A protein surface that mixes charged side chains, nonpolar groups and exposed backbone poses a problem of exchange: wherever a binder displaces water, it has to offer a suitable partner in return. Here the surface belonged to an endonuclease, possibly a single domain of it, and the binder was a 122-residue nanobody.

Target sequence: MKIVWHSLPDFPDYEINRMGQIRRKSTGRVLKPFDDRRGYLRVSLNGKNVKVHILVAKMFVPNPHGYPIVDHKKGNKHDNRASQLEWCTIAENTRRAHALGLYPPPQEER

Starting nanobody: QVQLQESGGGLVQPGGSLRLSCSASGSISSIFQLGWYRQALGKQRELVANILLAGVKNYIDSVKGRFTISRDNAKNMVYLQMNSLKPEDTAVYFCNAMDREGDDSDNVYPYWGQGTQVTVSS

Here is the predicted structure of the unmutated complex.
Amino acid sequence: MKIVWHSLPDFPDYEINRMGQIRRKSTGRVLKPFDDRRGYLRVSLNGKNVKVHILVAKMFVPNPHGYPIVDHKKGNKHDNRASQLEWCTIAENTRRAHALGLYPPPQEER
Amino acid sequence: QVQLQESGGGLVQPGGSLRLSCSASGSISSIFQLGWYRQALGKQRELVANILLAGVKNYIDSVKGRFTISRDNAKNMVYLQMNSLKPEDTAVYFCNAMDREGDDSDNVYPYWGQGTQVTVSS
């Protein structure tokens, strides 16, 4: 599979691909994400800390039903490939986390 | 927040073209997904096309190669160029925007226009 890099429109010095990698355009240097307190990976773009999975989903993952949450299909918060992300409801996110053994769900509806 | 107004619908013969426009009342530059949906008589509303924040475009199979979505953030406009129209494209077409609040919100807030009728018949 060929890796295609796309410019980030709000961060034109940076590019992103469907594998969840972000690089500075001028040097080709792939950024090293850091883990936040909740297990999500972030990168610093022009001084702003941005969640990698949100960037990937906004760029590559269509949301035709208007679902509110980006979720990792297999619960691995470090796997930010577009193929591993989906938009889902709060209820679906909670059910998937429970089925994967990640944590007990509170019952919250939107 | 954002209010959406469609225009450009009408009656056209098979094989014809129409360009739908959607005017937004506020900035669309932070809106990560903009789209066109359609609803034929007696059917559920379905996605036609969307355009993501980086300009990545997605289409349902039945319109690929015939329809082109675009966005103009400076003018707060979304467009759908519809070529090679078929009777099956007859529907009310709705502009849609999916918006998020800040880094810490996973919630999507959908906004809809009122719709514009497209009729393809001989």

All structures and all effects of mutation were computed by structure prediction, and none was measured. Residues are numbered sequentially along each chain, not by an antibody scheme. The starting nanobody, the first working design, had no reliably predicted placement on the target.

## Variant 1: position 54

Mutating A to Y at position 54, in CDR2, was disfavored by the calculation. A methyl group became a large aromatic side chain, but neither version docked convincingly, so no contact explained the result.

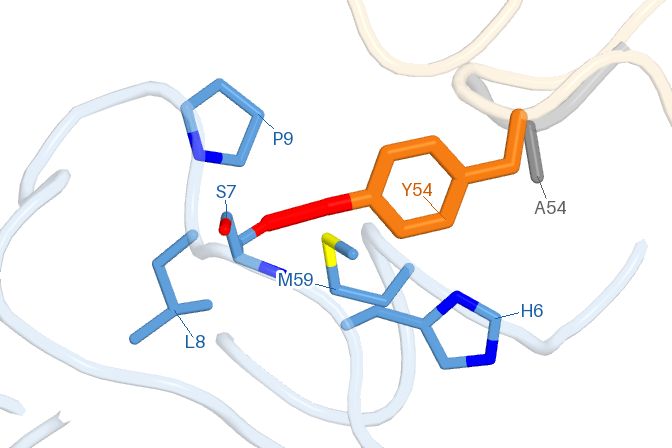
A to Y at position 54 near target H6, P9 and M59, with the old binder overlaid on the new pose, the old side chain gray, the new one orange and target residues blue. The close-ups each come from a single predicted structure, whose polar contacts are dashed; some don't hold up in repeat predictions, and the text doesn't count them.

## Variant 2: positions 32 and 53

Predicted binding was weaker with F to D at position 32 (CDR1) and L to D at position 53 (CDR2). Two hydrophobic side chains became carboxylates, which are costly to bury, although the uncertain placement left that explanation a guess.

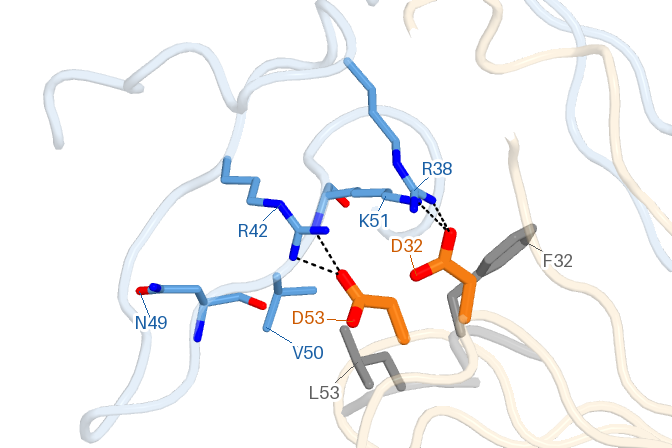
Overlay of F to D at position 32 and L to D at position 53, near target R38, R42 and K51.

## Variant 3: positions 52 and 106

L to H at position 52 (CDR2), with D to Y at position 106 (CDR3), was predicted to be damaging. One loop gained polarity and the other lost a charge, with no dependable interface to interpret.

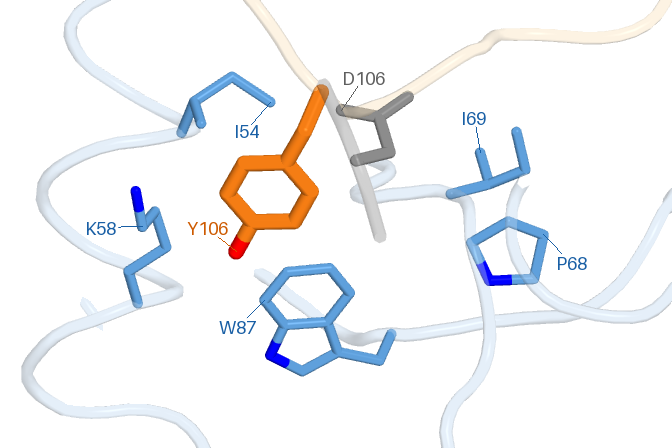
D to Y at position 106, near target I54, K58, P68 and W87.

## Variant 4: positions 52 and 107

The calculation disfavored L to E at position 52 combined with N to Y at position 107 (CDR3). The complex remained unsettled, and the effects of the new acid and the new ring could not be separated.

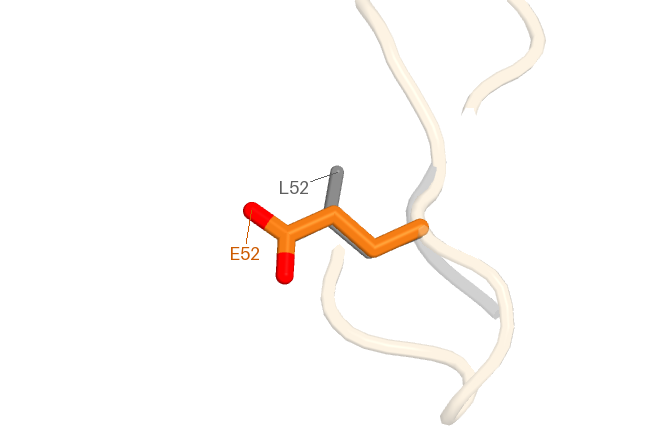
Overlay of L to E at position 52, with no target residue near enough to draw.

## Variant 5: positions 32 and 54

F to L at position 32 and A to P at position 54 weakened predicted binding. Proline restricts the backbone and removes its amide hydrogen, but there were no trustworthy contacts to show whether this mattered.

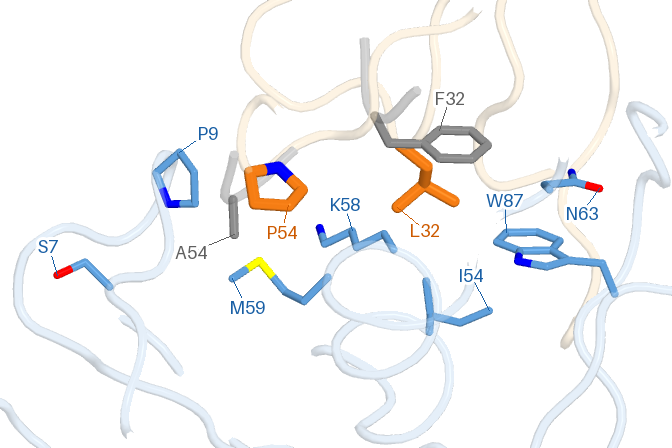
F to L at position 32 and A to P at position 54, near target P9, K58, M59 and W87.

## Variant 6: positions 32 and 107

Pairing F to L at position 32 with N to Y at position 107 was also disfavored. Removing a ring from CDR1 and adding one to CDR3 left the binding mode undefined.

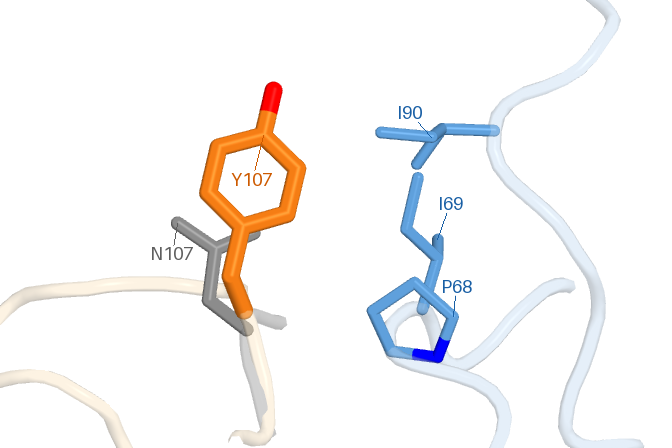
Overlay of N to Y at position 107, near target P68, I69 and I90.

## Variant 7: position 32

Alone, F to L at position 32 was predicted to be damaging. It may therefore have contributed to the previous two results, though no reliable structure showed why.

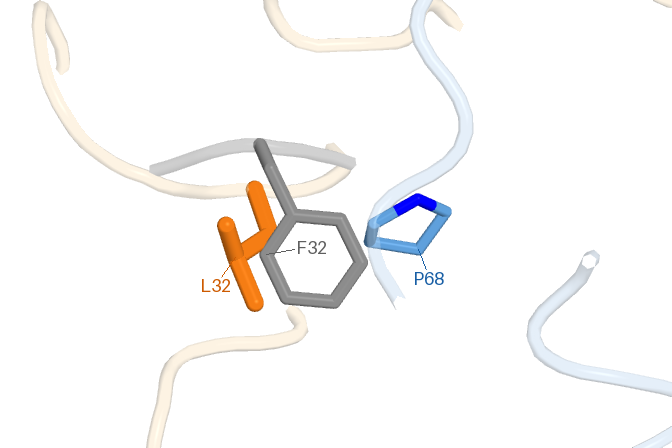
Overlay of F to L at position 32, near target P68.

## Variant 8: position 52

L to G at position 52 gave weaker predicted binding. Glycine removes nonpolar surface and loosens the backbone, but the docking was too uncertain to implicate either effect. The starting sequence remained the working design.

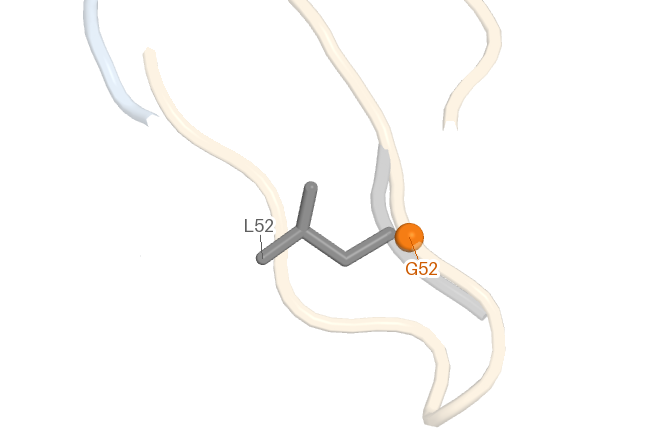
Overlay of L to G at position 52, with no target residue within drawing range.

## Variant 9: position 58

N to L at position 58, in CDR2, was strongly favored by the calculation. The previously unplaced nanobody now adopted a well-defined position, with its L58 against target P62 and P64. Proline rings offer nonpolar surface and no hydrogen-bond donor, so leucine probably suited this loop better than the polar amide of asparagine. This variant became the working design.

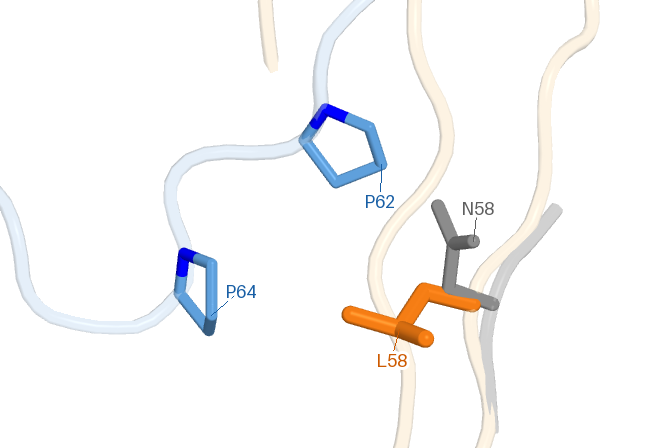
Overlay of N to L at position 58, near target P62 and P64.

## Variant 10: positions 52 and 104

L to F at position 52, with D to G at position 104 (CDR3), was predicted to be severely damaging. In the working design, binder L52 lay against target F60, V61 and P62, and binder D104 formed a salt bridge with target R42. The variant had no reliable placement. Crowding by the ring, loss of the charge pair, or both could have been responsible.

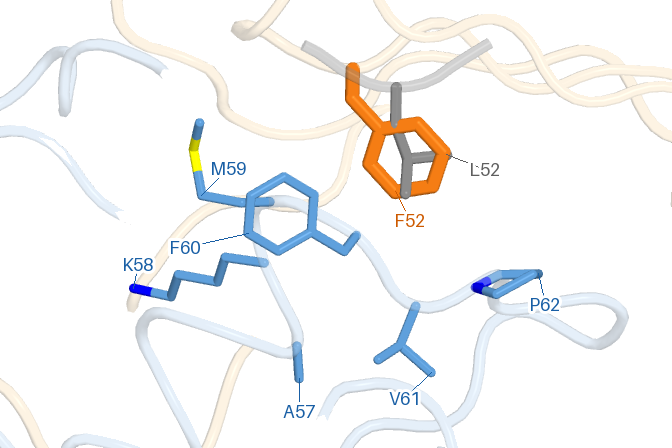
L to F at position 52, beside the target segment from A57 to P62.

## Variant 11: position 58

Predicted binding weakened with L to E at position 58. Glutamate only grazed target P62 and P64, where leucine had packed, consistent with a charge being poorly suited to proline rings.

Binder S30, L47 and V56 also lost their packing against target P9, P64 and P62, respectively. New hydrogen bonds from binder S30 and A54 to target D10 and M59, and contact between binder F32 and target W87, apparently did not compensate. Leucine was retained.

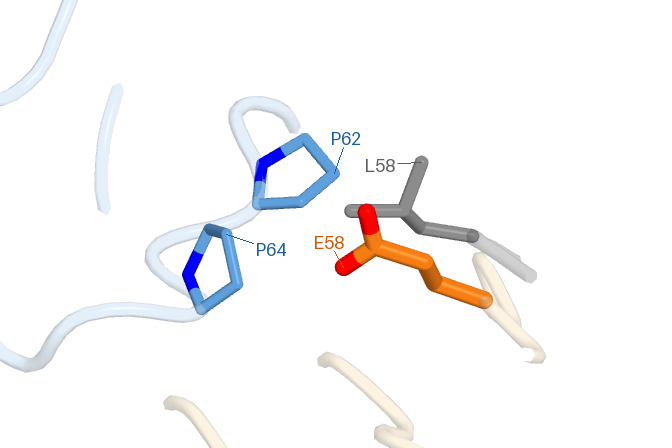
L to E at position 58, near target P62 and P64.

## Variant 12: positions 53 and 54

L to I at position 53 and A to M at position 54 were predicted to be tolerated, with no clear gain. Isoleucine kept the contacts with target P9 and M59, while methionine kept target H6 and M59 but lost F60.

The nanobody shifted, giving up some packing by its L52 and V56 while gaining contacts that included a salt bridge from its R100 to target D10. These exchanges may have cancelled out, and neither mutation was kept.

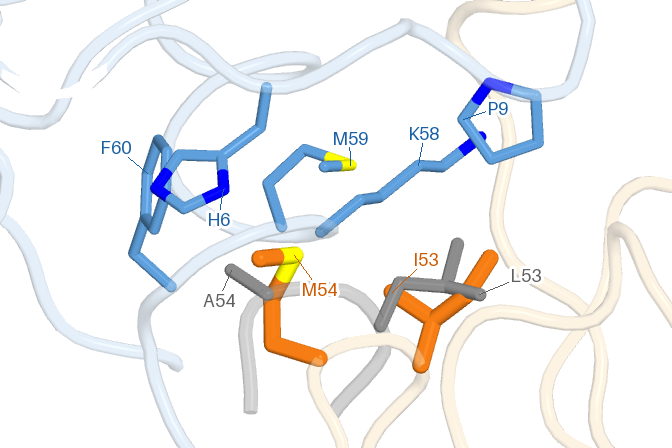
L to I at position 53 and A to M at position 54, near target H6, P9, M59 and F60.

## Variant 13: positions 32 and 58

F to M at position 32 with L to Y at position 58 made predicted binding much weaker. Binder F32 had rested on target K58, and binder L58 on the two prolines, but the variant could no longer be placed with confidence. Tyrosine may have been too bulky, though its effect was not isolated.

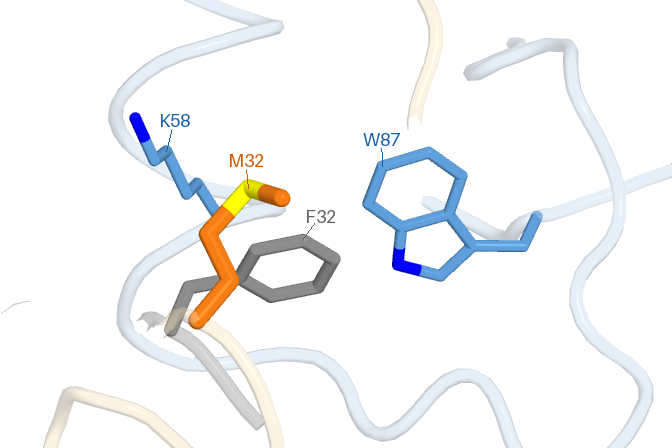
F to M at position 32, with the variant laid onto the earlier pose near target K58 and W87.

## Variant 14: positions 98 and 106

Two CDR3 mutations, M to L at position 98 and D to A at position 106, were predicted to be advantageous. Methionine had packed against target G66, whereas leucine met N63. Alanine, like aspartate, only brushed target I54, P68 and I69, and it added a light touch on W87. Binder S30 lost its packing against target P9.

Removing a charge beside nonpolar residues may have helped, as may the repacking by leucine. Both mutations entered the working design.

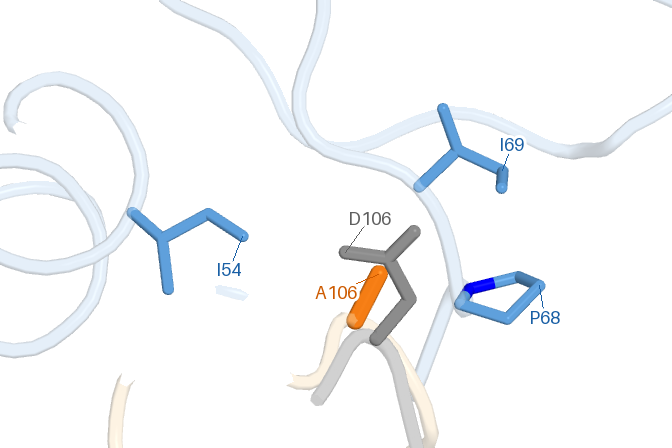
D to A at position 106, near target I54, P68 and I69.

## Variant 15: positions 30 and 102

S to Q at position 30 (CDR1) and G to R at position 102 (CDR3) left predicted binding essentially unchanged. Glutamine packed against target P9, which serine had only skimmed. Arginine lay against target D10 without a salt bridge, replacing glycine's faint contact with target K58.

Nearby, binder E101 and D103 gained backbone hydrogen bonds with target K58, and D103 left target D10 and F11. The added contacts brought no net benefit, and the pair was not adopted.

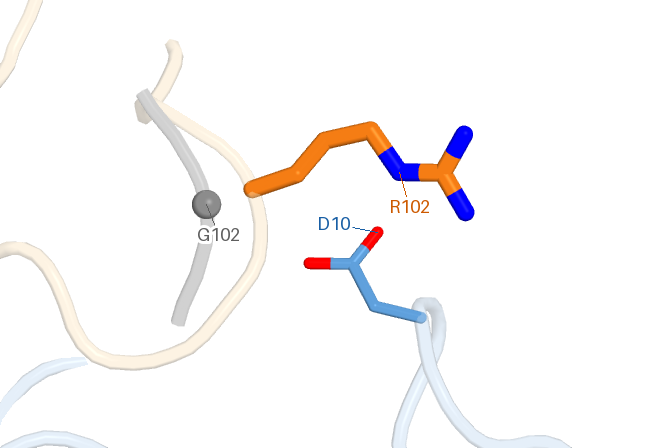
G to R at position 102, near target D10.

## Variant 16: position 32

F to P at position 32 was tolerated in the calculation, with little change either way. Proline preserved the packing against target K58, and binder D103 gained contact with target V50. An aromatic ring thus seemed dispensable in this background, although leucine had been disfavored in the starting one. The working design kept phenylalanine.

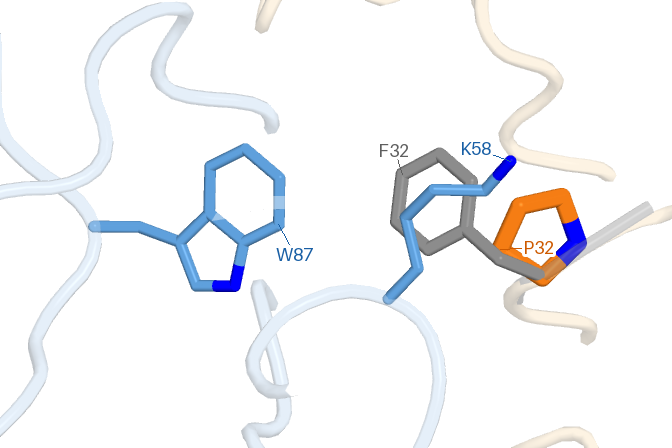
F to P at position 32, near target K58 and W87.

## Variant 17: positions 28 and 102

The calculation favored I to T at position 28 (CDR1) together with G to T at position 102. Neither residue at position 28 touched the target consistently. Binder T102 lightly contacted target D10, F11, L55 and K58, where glycine had reached only K58.

Elsewhere, binder A54 gained a backbone-to-backbone hydrogen bond with target M59, binder R100 a backbone hydrogen bond to target K58, and binder V108 packing against target P68. Binder D103 lost its contact with target F11 but also its proximity to the like-charged D10. Threonine may have steadied CDR3, though an indirect effect of position 28 was also possible. Both mutations were carried forward.

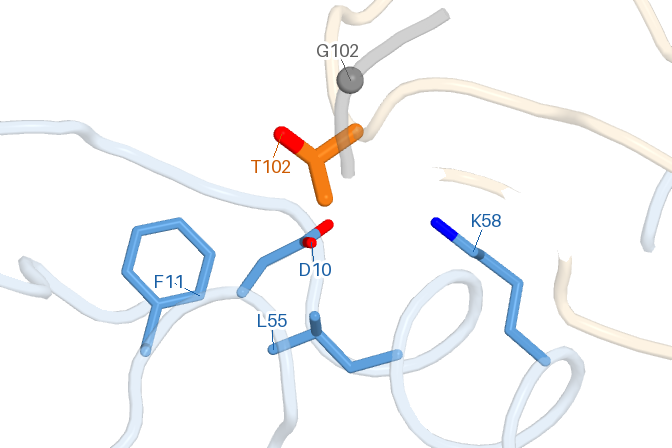
G to T at position 102, near target D10, F11, L55 and K58.

## Variant 18: positions 99 and 100

D to T at position 99 and R to M at position 100, both in CDR3, were predicted to be neutral. Position 99 had no stable target contact in either form. Arginine had packed against target I54 and W87 and made a backbone hydrogen bond to K58, while methionine packed against K58 and W87. Nonpolar reach may have mattered more here than charge. The pair was not kept.

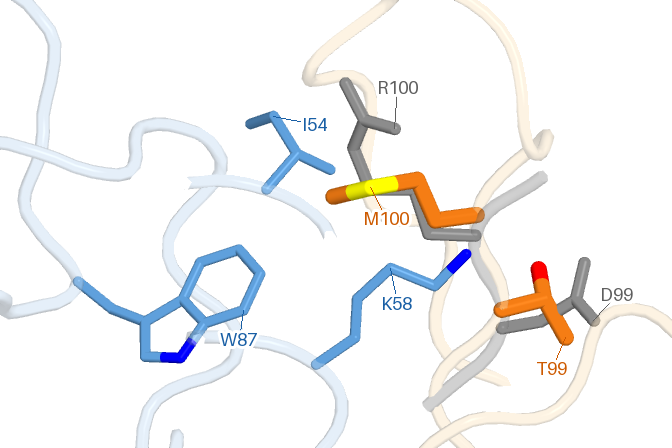
D to T at position 99 and R to M at position 100, near target I54, K58 and W87.

## The resulting design

Variant 17 was the best overall, with a confidently modelled interface and much stronger predicted binding than the start. It carried the new residues T28, L58, L98, T102 and A106.

Final nanobody: QVQLQESGGGLVQPGGSLRLSCSASGSTSSIFQLGWYRQALGKQRELVANILLAGVKLYIDSVKGRFTISRDNAKNMVYLQMNSLKPEDTAVYFCNALDRETDDSANVYPYWGQGTQVTVSS

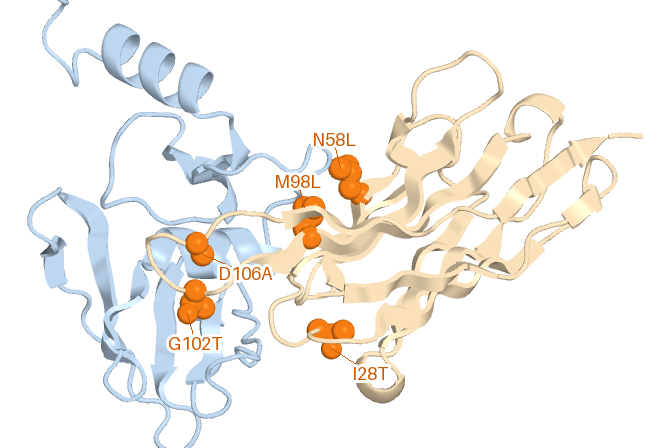
The final complex, with the target pale blue, the binder pale orange and the side chains that differ from the start as orange spheres.

## What the target asked of a binder

The predictions favored aliphatic CDR2 side chains against the target's helix end and proline-rich loop. The clearest case was binder L58 on target P62 and P64, where leucine outperformed both asparagine and glutamate. Binder L52 covered target M59 to P62, while binder L53 and A54 met target M59 and accepted a joint exchange for other nonpolar residues. Around them, framework L47 packed against target P64, and binder Q33 and Y37 hydrogen-bonded to the backbone of target N63 and P64.

In CDR3, the favored design paired an acid, D104, with target R42. Its L98 and V108 supplied nonpolar contact along the target loop from N63 to P68, with a small, uncharged A106 nearby. Binder positions 32 and 100, beside target K58 and W87, tolerated some replacements that preserved packing.

The predictions argued against an acid or a small polar amide at binder position 58 and, in the starting background, against G52, Y54 and L32. Larger aromatics at binder positions 52 and 58 and removal of the acid at 104 also warranted caution, although each was tested only alongside another mutation.